Target, a putative endonuclease containing a URI domain, from Spongiibacter sp. IMCC21906: MKIAAIYILYDPSAGGRLYLDATADLQKRLWAHKHAPPNHAIRSLPEHTLVYYEILENMHQALMRKREIKQSGSHTNIRMIKQSNPEWRDLSAEIAKQAGAVHPNPLT
Binder, the starting nanobody: EVQLVESGGGLVQTGDSLRLSCAASGSISIKYTAAWFRQAPGKQRELVARVYPSGSTSYADFAKVRFTISRDTAKQTVYLQMSSLRPEDTAVYYCAVYYGLRPYWGQGTQVTVSS

Residues are numbered sequentially along each chain as shown, not by an antibody scheme. Both chains have a residue 52, 53 and 54, so watch which one is meant.

The site on the target mixes a strand (Tyr52 to Ile55), the loop after it (Leu56, Glu57), and helix residues including Gln61, Arg65, Arg79, Met80, Glu94 and Ile95. It offers greasy patches, acids and bases close together. In the starting model, the binder's CDR2 did much of the work: Arg50 paired with target Glu57 and hydrogen-bonded to Gln61, while Tyr52, Pro53 and Ser54 lay along the strand. From CDR1, Lys31 formed a salt bridge with target Glu94 and Thr33 hydrogen-bonded to the backbone of Ile55. From CDR3, Tyr98 covered Ile55, and Leu101 sat against Ile3, Gln27 and Ile95.

Every structure here, and every verdict on a mutation, was computed by a prediction model rather than measured. A candidate replaced the working design only when it was predicted to be better.

## Candidate 1: S54V

Honestly, the S54V mutant looked like a step backward in the predictions. In the working design, Ser54 in CDR2 hydrogen-bonded to target Tyr52 through both its backbone and its side chain, and also touched Met80. With Val54 the model settled on no reliable pose. Valine has no hydroxyl, so losing the side-chain hydrogen bond may be part of the reason.

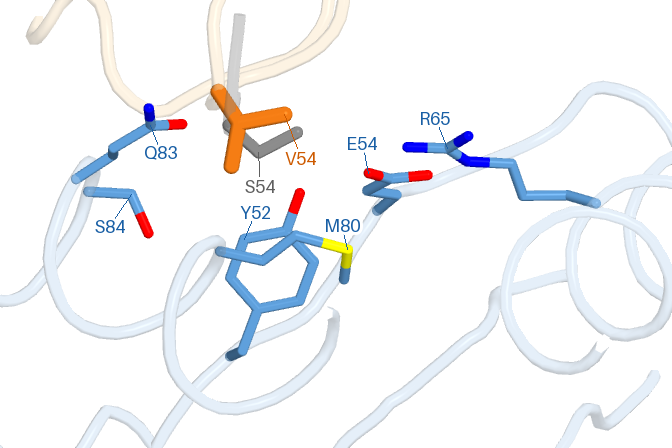
S54V beside target residues Tyr52, Met80 and Ser84, with the old side chain in gray, the new one in orange and the target in blue. In every panel, a dashed line is a polar contact in that particular model; the discussion ignores those that don't recur across predictions.

## Candidate 2: R50L, Y98F and L101I

From what the model said, R50L, Y98F and L101I together likely diminished binding. Arg50 had paired with target Glu57, Tyr98 had covered Ile55, and Leu101 had reached Ile3, Gln27 and Ile95. None of these contacts could be followed into the variant, whose placement was uncertain. Leucine cannot form a salt bridge, which may have hurt at position 50, but the three changes were not separated.

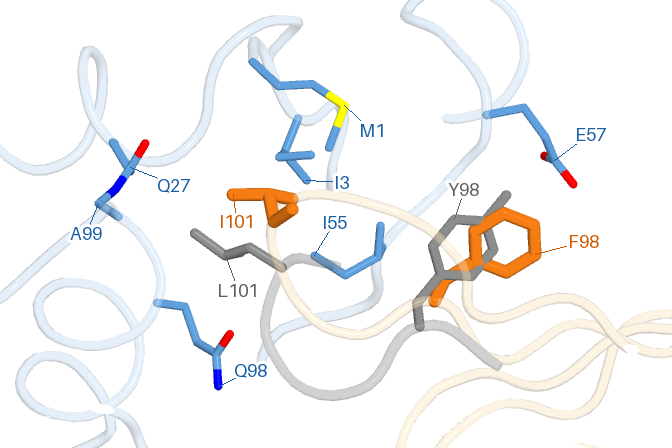
L101I and Y98F near target residues Ile3, Gln27, Ile55 and Glu57, with the variant laid onto the earlier design's pose.

## Candidate 3: K31R, G100L and R102K

Of the two, the working design and the K31R, G100L, R102K variant, the predicted better binder of the target was the variant, by a large margin. Arg31 kept the salt bridge with target Glu94 and added a hydrogen bond to the backbone of Ser84, plus packing on Ser84 and Leu91. In CDR3, Leu100 packed on Glu94, where Gly100 had made only slight contacts. Residue 102 grazed Gln98 before and after. The extra side-chain surface at 31 and 100 may explain the gain, though the credit is shared. All three mutations were carried forward.

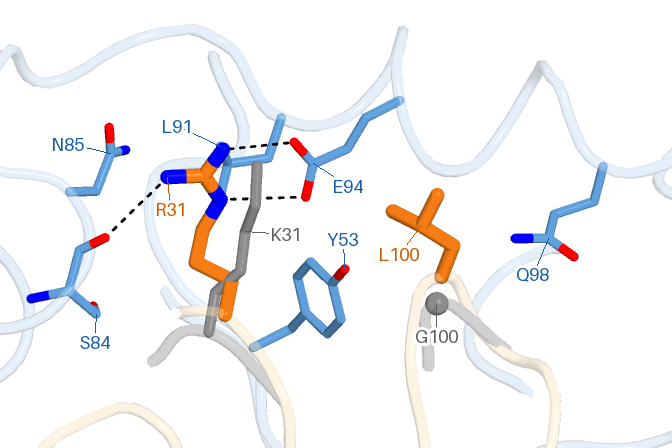
K31R and G100L beside target residues Ser84, Leu91, Glu94 and Gln98.

## Candidate 4: Y52D, S56R and L100I

The predicted affinity of the Y52D, S56R, L100I variant, set against the working design, came out far behind. Binder Tyr52 had packed on target Glu54 and Arg65, Ser56 had grazed Arg65, and Leu100 had rested on Glu94. The variant gave no dependable pose to compare. Arg56 would bring positive charge toward target Arg65, a plausible source of trouble, but the trio hides each mutation's share.

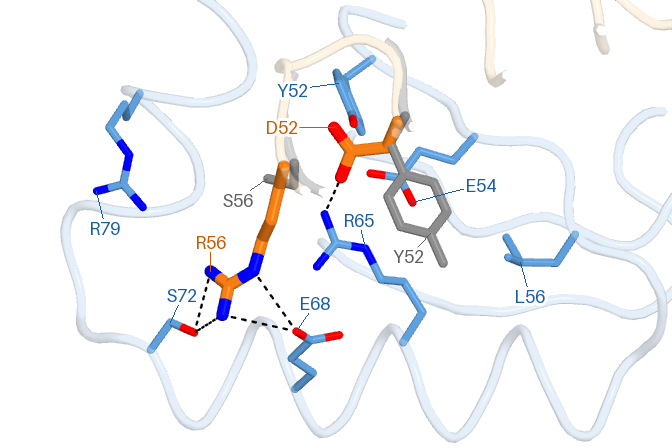
Y52D and S56R near target residues Glu54, Leu56, Arg65 and Arg79.

## Candidate 5: Y99L and L100F

The Y99L, L100F variant's engagement with the target likely faded, and by a lot. Yet its contacts looked richer: Phe100 packed on Ile3, Gln27, Ile55, Ile95, Gln98 and Ala99, and binder Tyr98 gained packing and a hydrogen bond with Glu57. Leu99 touched Ile55 only lightly, and Ile30 lost Ser84. These contacts do not explain the poor result, a reminder that a longer contact list is not a better prediction.

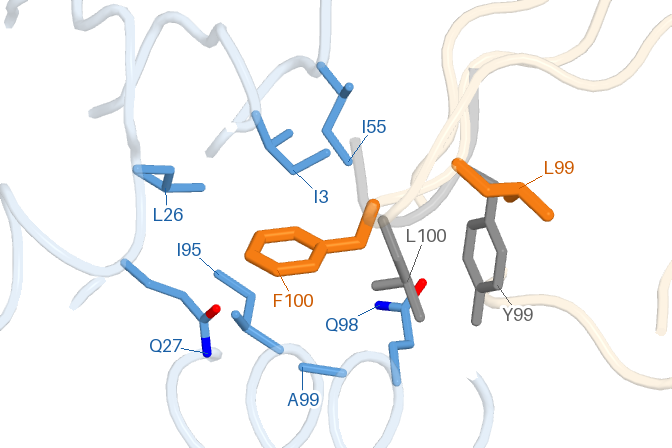
L100F and Y99L near target residues Ile3, Gln27, Ile55, Ile95 and Gln98, with the old binder laid onto the new pose.

## Candidate 6: P53A, Y99F and L100N

Honestly, the P53A, Y99F, L100N mutant looked like a large step backward by prediction. Pro53 had packed on target Tyr52 and Glu54, and Leu100 on Glu94, while Tyr99 had no steady partner. The model was unsure where the variant sat. Alanine is smaller than proline and asparagine more polar than leucine, so lost nonpolar surface is one possible cause, with the blame unassigned.

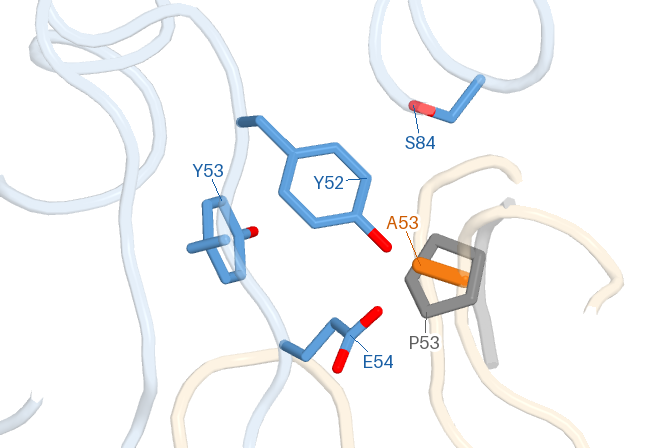
P53A beside target residues Tyr52, Tyr53, Glu54 and Ser84.

## Candidate 7: T33R, R50L and Y52W

From what the model said, T33R, R50L and Y52W together likely diminished binding severely. Thr33 had only grazed target Glu54 and Ile55, but Arg50 held the salt bridge with Glu57 and binder Tyr52 packed on Glu54 and Arg65. No trustworthy pose emerged. Removing the positive charge opposite Glu57 may have mattered; whether tryptophan alone would serve at position 52 stays open.

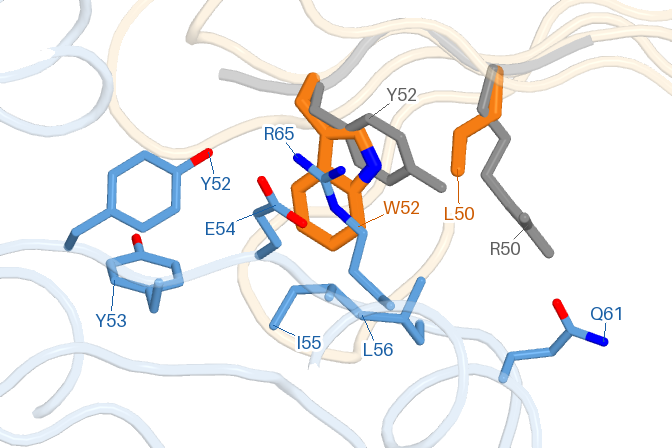
Y52W and R50L near target residues Glu54, Leu56, Gln61 and Arg65, with the variant laid onto the earlier design's pose.

## Candidate 8: R31K

Of the two, the working design and the R31K variant, the predicted better binder was the working design, by a wide margin. Arg31 had hydrogen-bonded to the backbone of target Ser84, packed on Ser84 and Leu91, and paired with Glu94. Lys31 merely grazed Glu94. Both side chains are positive, so charge alone was apparently not enough here; arginine's larger, flatter end group may have suited this spot better.

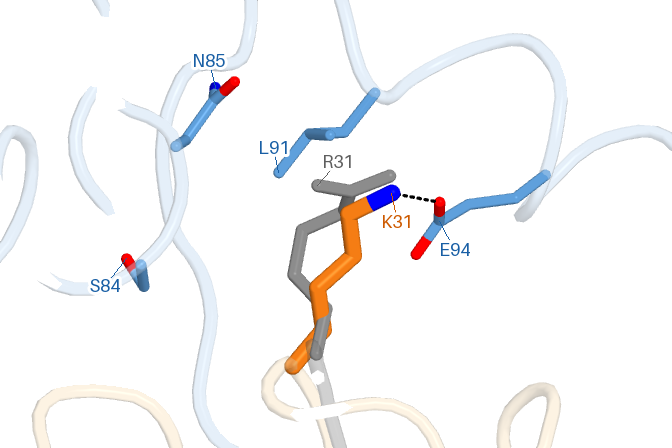
R31K beside target residues Ser84, Asn85, Leu91 and Glu94.

## Candidate 9: S54R

The predicted affinity of the S54R variant, set against the working design, came out far behind. Ser54 was still making its backbone and side-chain hydrogen bonds to target Tyr52 and touching Met80. The arginine version had no settled pose. A long, charged side chain in place of a small one may simply fit poorly.

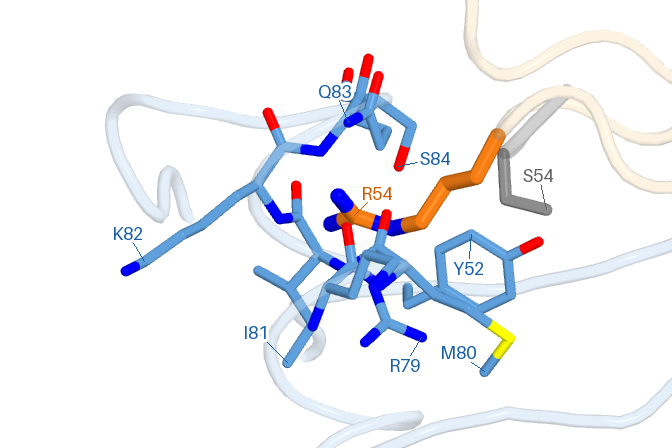
S54R near target residues Tyr52, Arg79, Met80 and Gln83, with the variant laid onto the earlier design's pose.

## Candidate 10: Y52K, Y99Q and L101G

The Y52K, Y99Q, L101G variant's engagement with the target likely faded sharply. Binder Tyr52 had packed on target Glu54 and Arg65, and Leu101 on Gln27, Ile55, Ile95 and Gln98; Tyr99 had no steady contact. The variant's pose was too uncertain to read. Glycine has no side chain to cover the isoleucines, a likely weakness, though three changes came at once.

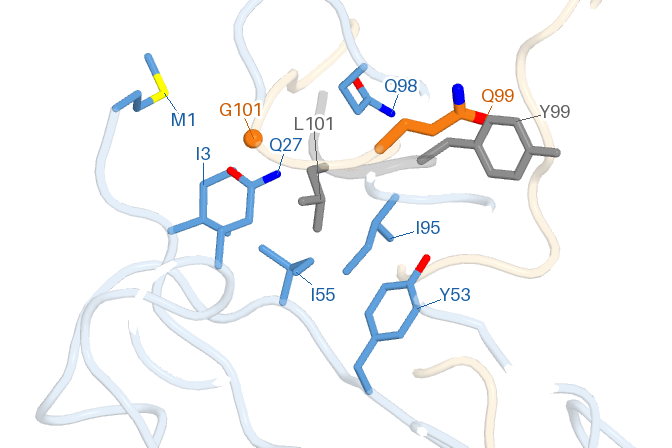
L101G and Y99Q near target residues Ile3, Gln27, Ile55 and Ile95, with the variant laid onto the earlier design's pose.

## Candidate 11: T33L, P53E and L100D

Honestly, the T33L, P53E, L100D mutant looked like a large step backward in the model's view. Pro53 had packed on target Tyr52 and Glu54, Leu100 on Glu94, and Thr33 had grazed Glu54 and Ile55. The model found no firm placement for the variant. Two new acids near target glutamates would be expected to repel, but the individual effects are unknown.

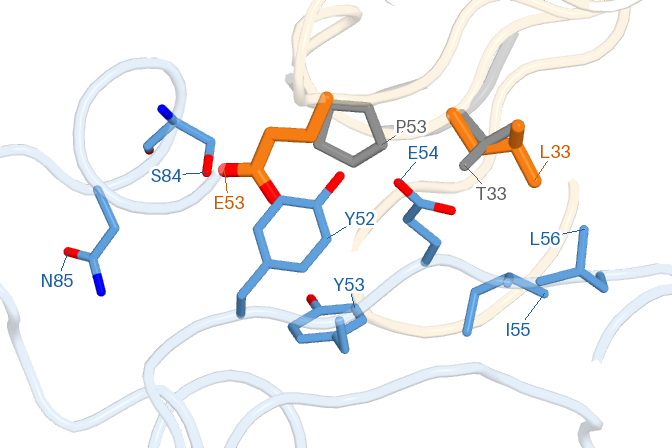
P53E and T33L near target residues Tyr52, Glu54, Ile55 and Ser84, with the variant laid onto the earlier design's pose.

## Candidate 12: P53R

From what the model said, P53R likely diminished binding, and strongly. This mutation stood alone, so the loss belongs to it. Pro53 had packed on target Tyr52 and Glu54; with Arg53 the pose became unreliable. Positive charge near Glu54 might have looked helpful, so the compact, nonpolar character of proline may count for more.

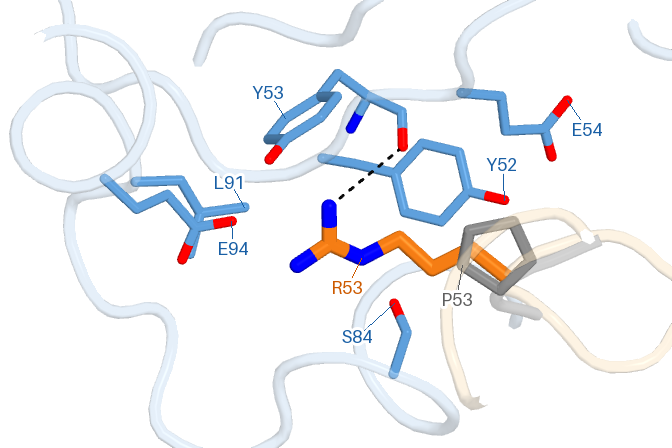
P53R beside target residues Tyr52, Tyr53, Glu54 and Glu94.

## Candidate 13: T33L and K102R

Of the two, the working design and the T33L, K102R variant, the predicted better binder was the working design, by far. Thr33 had grazed target Glu54 and Ile55, and Lys102 had grazed Gln98. With contacts that slight beforehand and no clear pose afterward, the interface does not explain so large a drop.

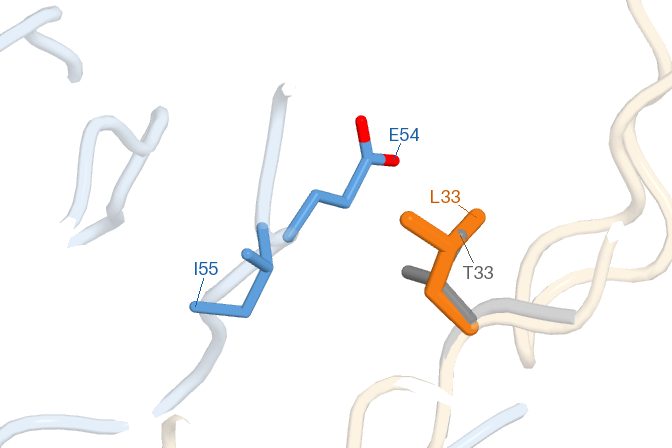
T33L beside target residues Glu54 and Ile55, with the variant laid onto the earlier design's pose.

## Candidate 14: Y99F and L100F

The predicted affinity of the Y99F, L100F variant, set against the working design, came out far behind. Phe99 was as idle as Tyr99. Phe100 left target Glu94 for Gln98, packing there and hydrogen-bonding through its backbone. Arg50 gained Leu56, but Ile30 and Arg31 lost their packing on Ser84, and Pro53 lost Tyr52. The bulkier ring at 100 may have disturbed these neighbors, though the pair was not separated.

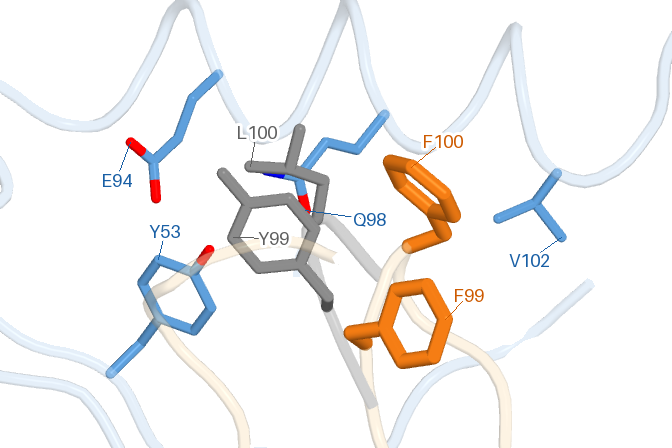
L100F and Y99F near target residues Tyr53, Glu94, Gln98 and Val102.

## Candidate 15: S56R

The S56R variant's engagement with the target likely faded, again by a large amount. Ser56 had only brushed target Arg65, and Arg56 came with no dependable pose. As a lone mutation it takes the full blame, and repulsion between like charges is a reasonable inference.

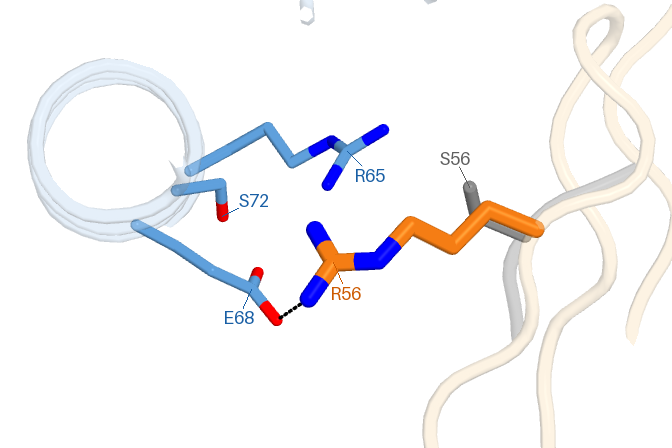
S56R beside target residues Arg65, Glu68 and Ser72.

## Candidate 16: Y99T

Honestly, the Y99T mutant looked like an improvement in the predictions, a plain rather than a dramatic one. Tyr99 had no steady contact; Thr99 lightly touched target Ile55. The binder also shifted. Thr33 now hydrogen-bonded to the backbone of Ile55, Tyr98 packed on Glu57 and Leu100 on Tyr53, while Ile30 and Arg31 lost packing on Ser84 and Leu101 lost Ile55. The smaller side chain may have allowed that shift. Y99T joined the working design.

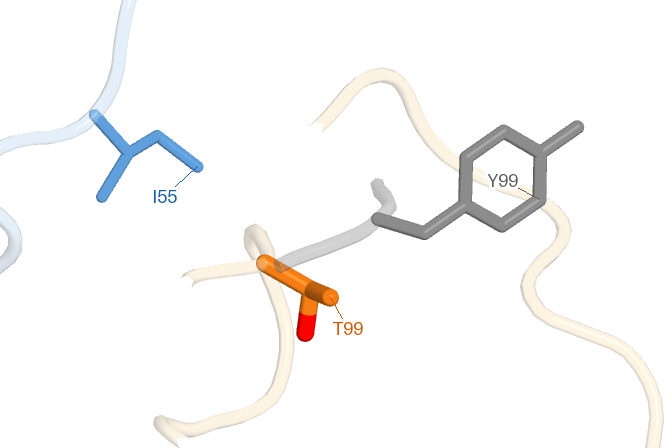
Y99T beside target residue Ile55.

## Candidate 17: R31K and S56D

From what the model said, R31K and S56D together likely enhanced binding, by a plain margin. Arg31 had touched target Tyr53 and Leu91, hydrogen-bonded to the backbone of Ser84 and paired with Glu94; Lys31 kept no steady contact. Asp56, however, formed salt bridges with Arg65 and Arg79, where Ser56 had made only slight contacts. Opposite charges meeting there may have outweighed the loss at 31, although S56D was not tried alone. Both mutations were kept.

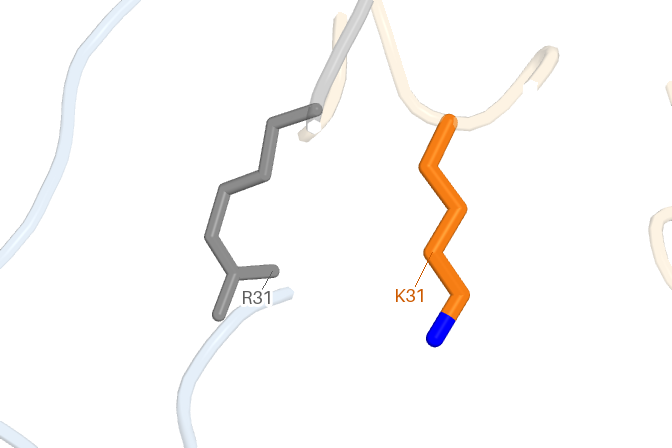
R31K, with the old binder laid onto the new pose and no target residue close enough to be drawn.

## Candidate 18: Y32A, Y52N and D56N

Of the two, the working design and the Y32A, Y52N, D56N variant, the predicted better binder was the working design, by a large margin. Tyr32 had packed on target Tyr53 and Ile55, binder Tyr52 on Glu54, Leu56 and Arg65, and Asp56 had paired with Arg65 and Arg79. The variant's pose was not trustworthy. Asparagine carries no charge to pair with those arginines, one likely loss among three.

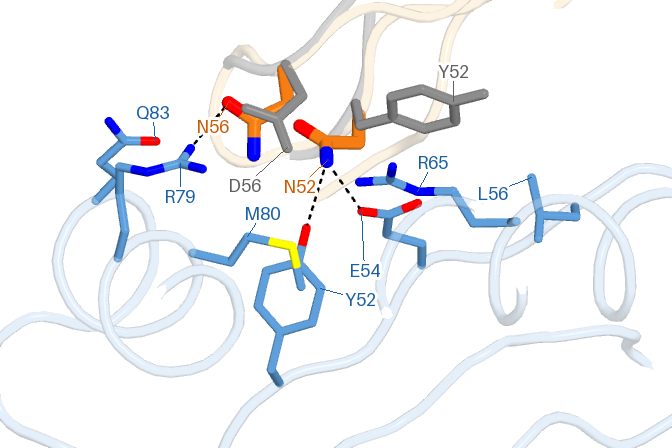
Y52N and D56N near target residues Glu54, Leu56, Arg65 and Arg79.

## Candidate 19: Y52N

The predicted affinity of the Y52N variant, set against the working design, came out far behind. Asn52 still packed on target Glu54 but lost Leu56 and Arg65. Nearby, Arg50 gained packing on Leu56 and gave up its salt bridge with Glu57. With only one mutation, the loss can be assigned to it: asparagine probably offers too little surface to replace the tyrosine ring.

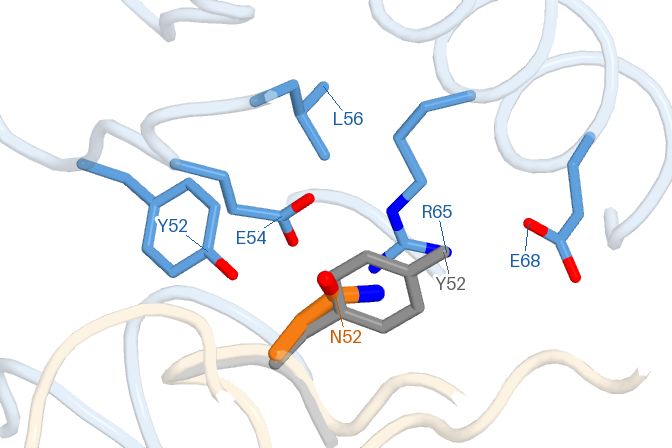
Y52N beside target residues Glu54, Leu56, Arg65 and Glu68.

## The design that remained

The best design overall was the one from candidate 17, predicted far better than the start. It differs from the start by S56D, Y99T, G100L and R102K; position 31 is lysine again.

Final binder: EVQLVESGGGLVQTGDSLRLSCAASGSISIKYTAAWFRQAPGKQRELVARVYPSGDTSYADFAKVRFTISRDTAKQTVYLQMSSLRPEDTAVYYCAVYTLLKPYWGQGTQVTVSS

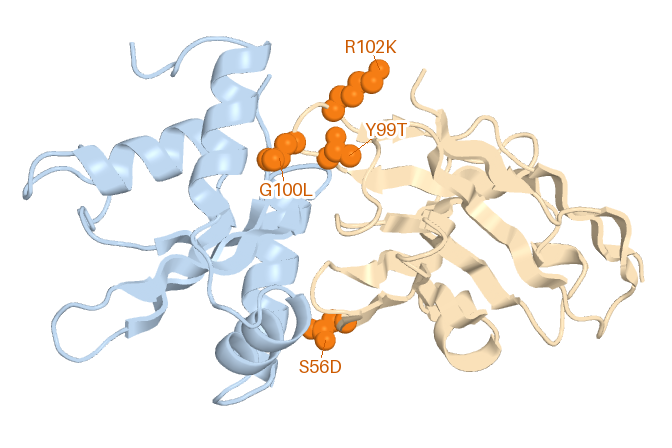
The whole final complex, with the target in pale blue, the binder in pale orange and the side chains that differ from the start as orange spheres.

## What this target wants from a binder

The predictions favor a CDR2 that follows the target's strand closely. Position 52 wants tyrosine: asparagine failed alone, while aspartate, lysine and tryptophan failed only in company. Position 53 favors proline, with arginine clearly poor and alanine or glutamate doubtful. Position 54 favors a small serine, since both valine and arginine lost ground alone. Position 56 favors an acid facing Arg65 and Arg79; arginine there should be avoided. Arg50, opposite Glu57, looks worth keeping, though leucine was tried only within groups.

In CDR3, position 99 favors small threonine over tyrosine, and Leu100 suits the final pose, spanning Tyr53, Ile55, Glu94, Ile95 and Gln98. Its replacements, isoleucine, phenylalanine, asparagine and aspartate, all failed alongside other mutations, so caution is due. The same goes for Tyr98 and Leu101, and for Tyr32 and Thr33 in CDR1. Position 31 depends on context: lysine lost badly to arginine in one background, yet was accepted with Asp56 in another. Above all, avoid placing like charges together, and do not judge a design by its number of contacts.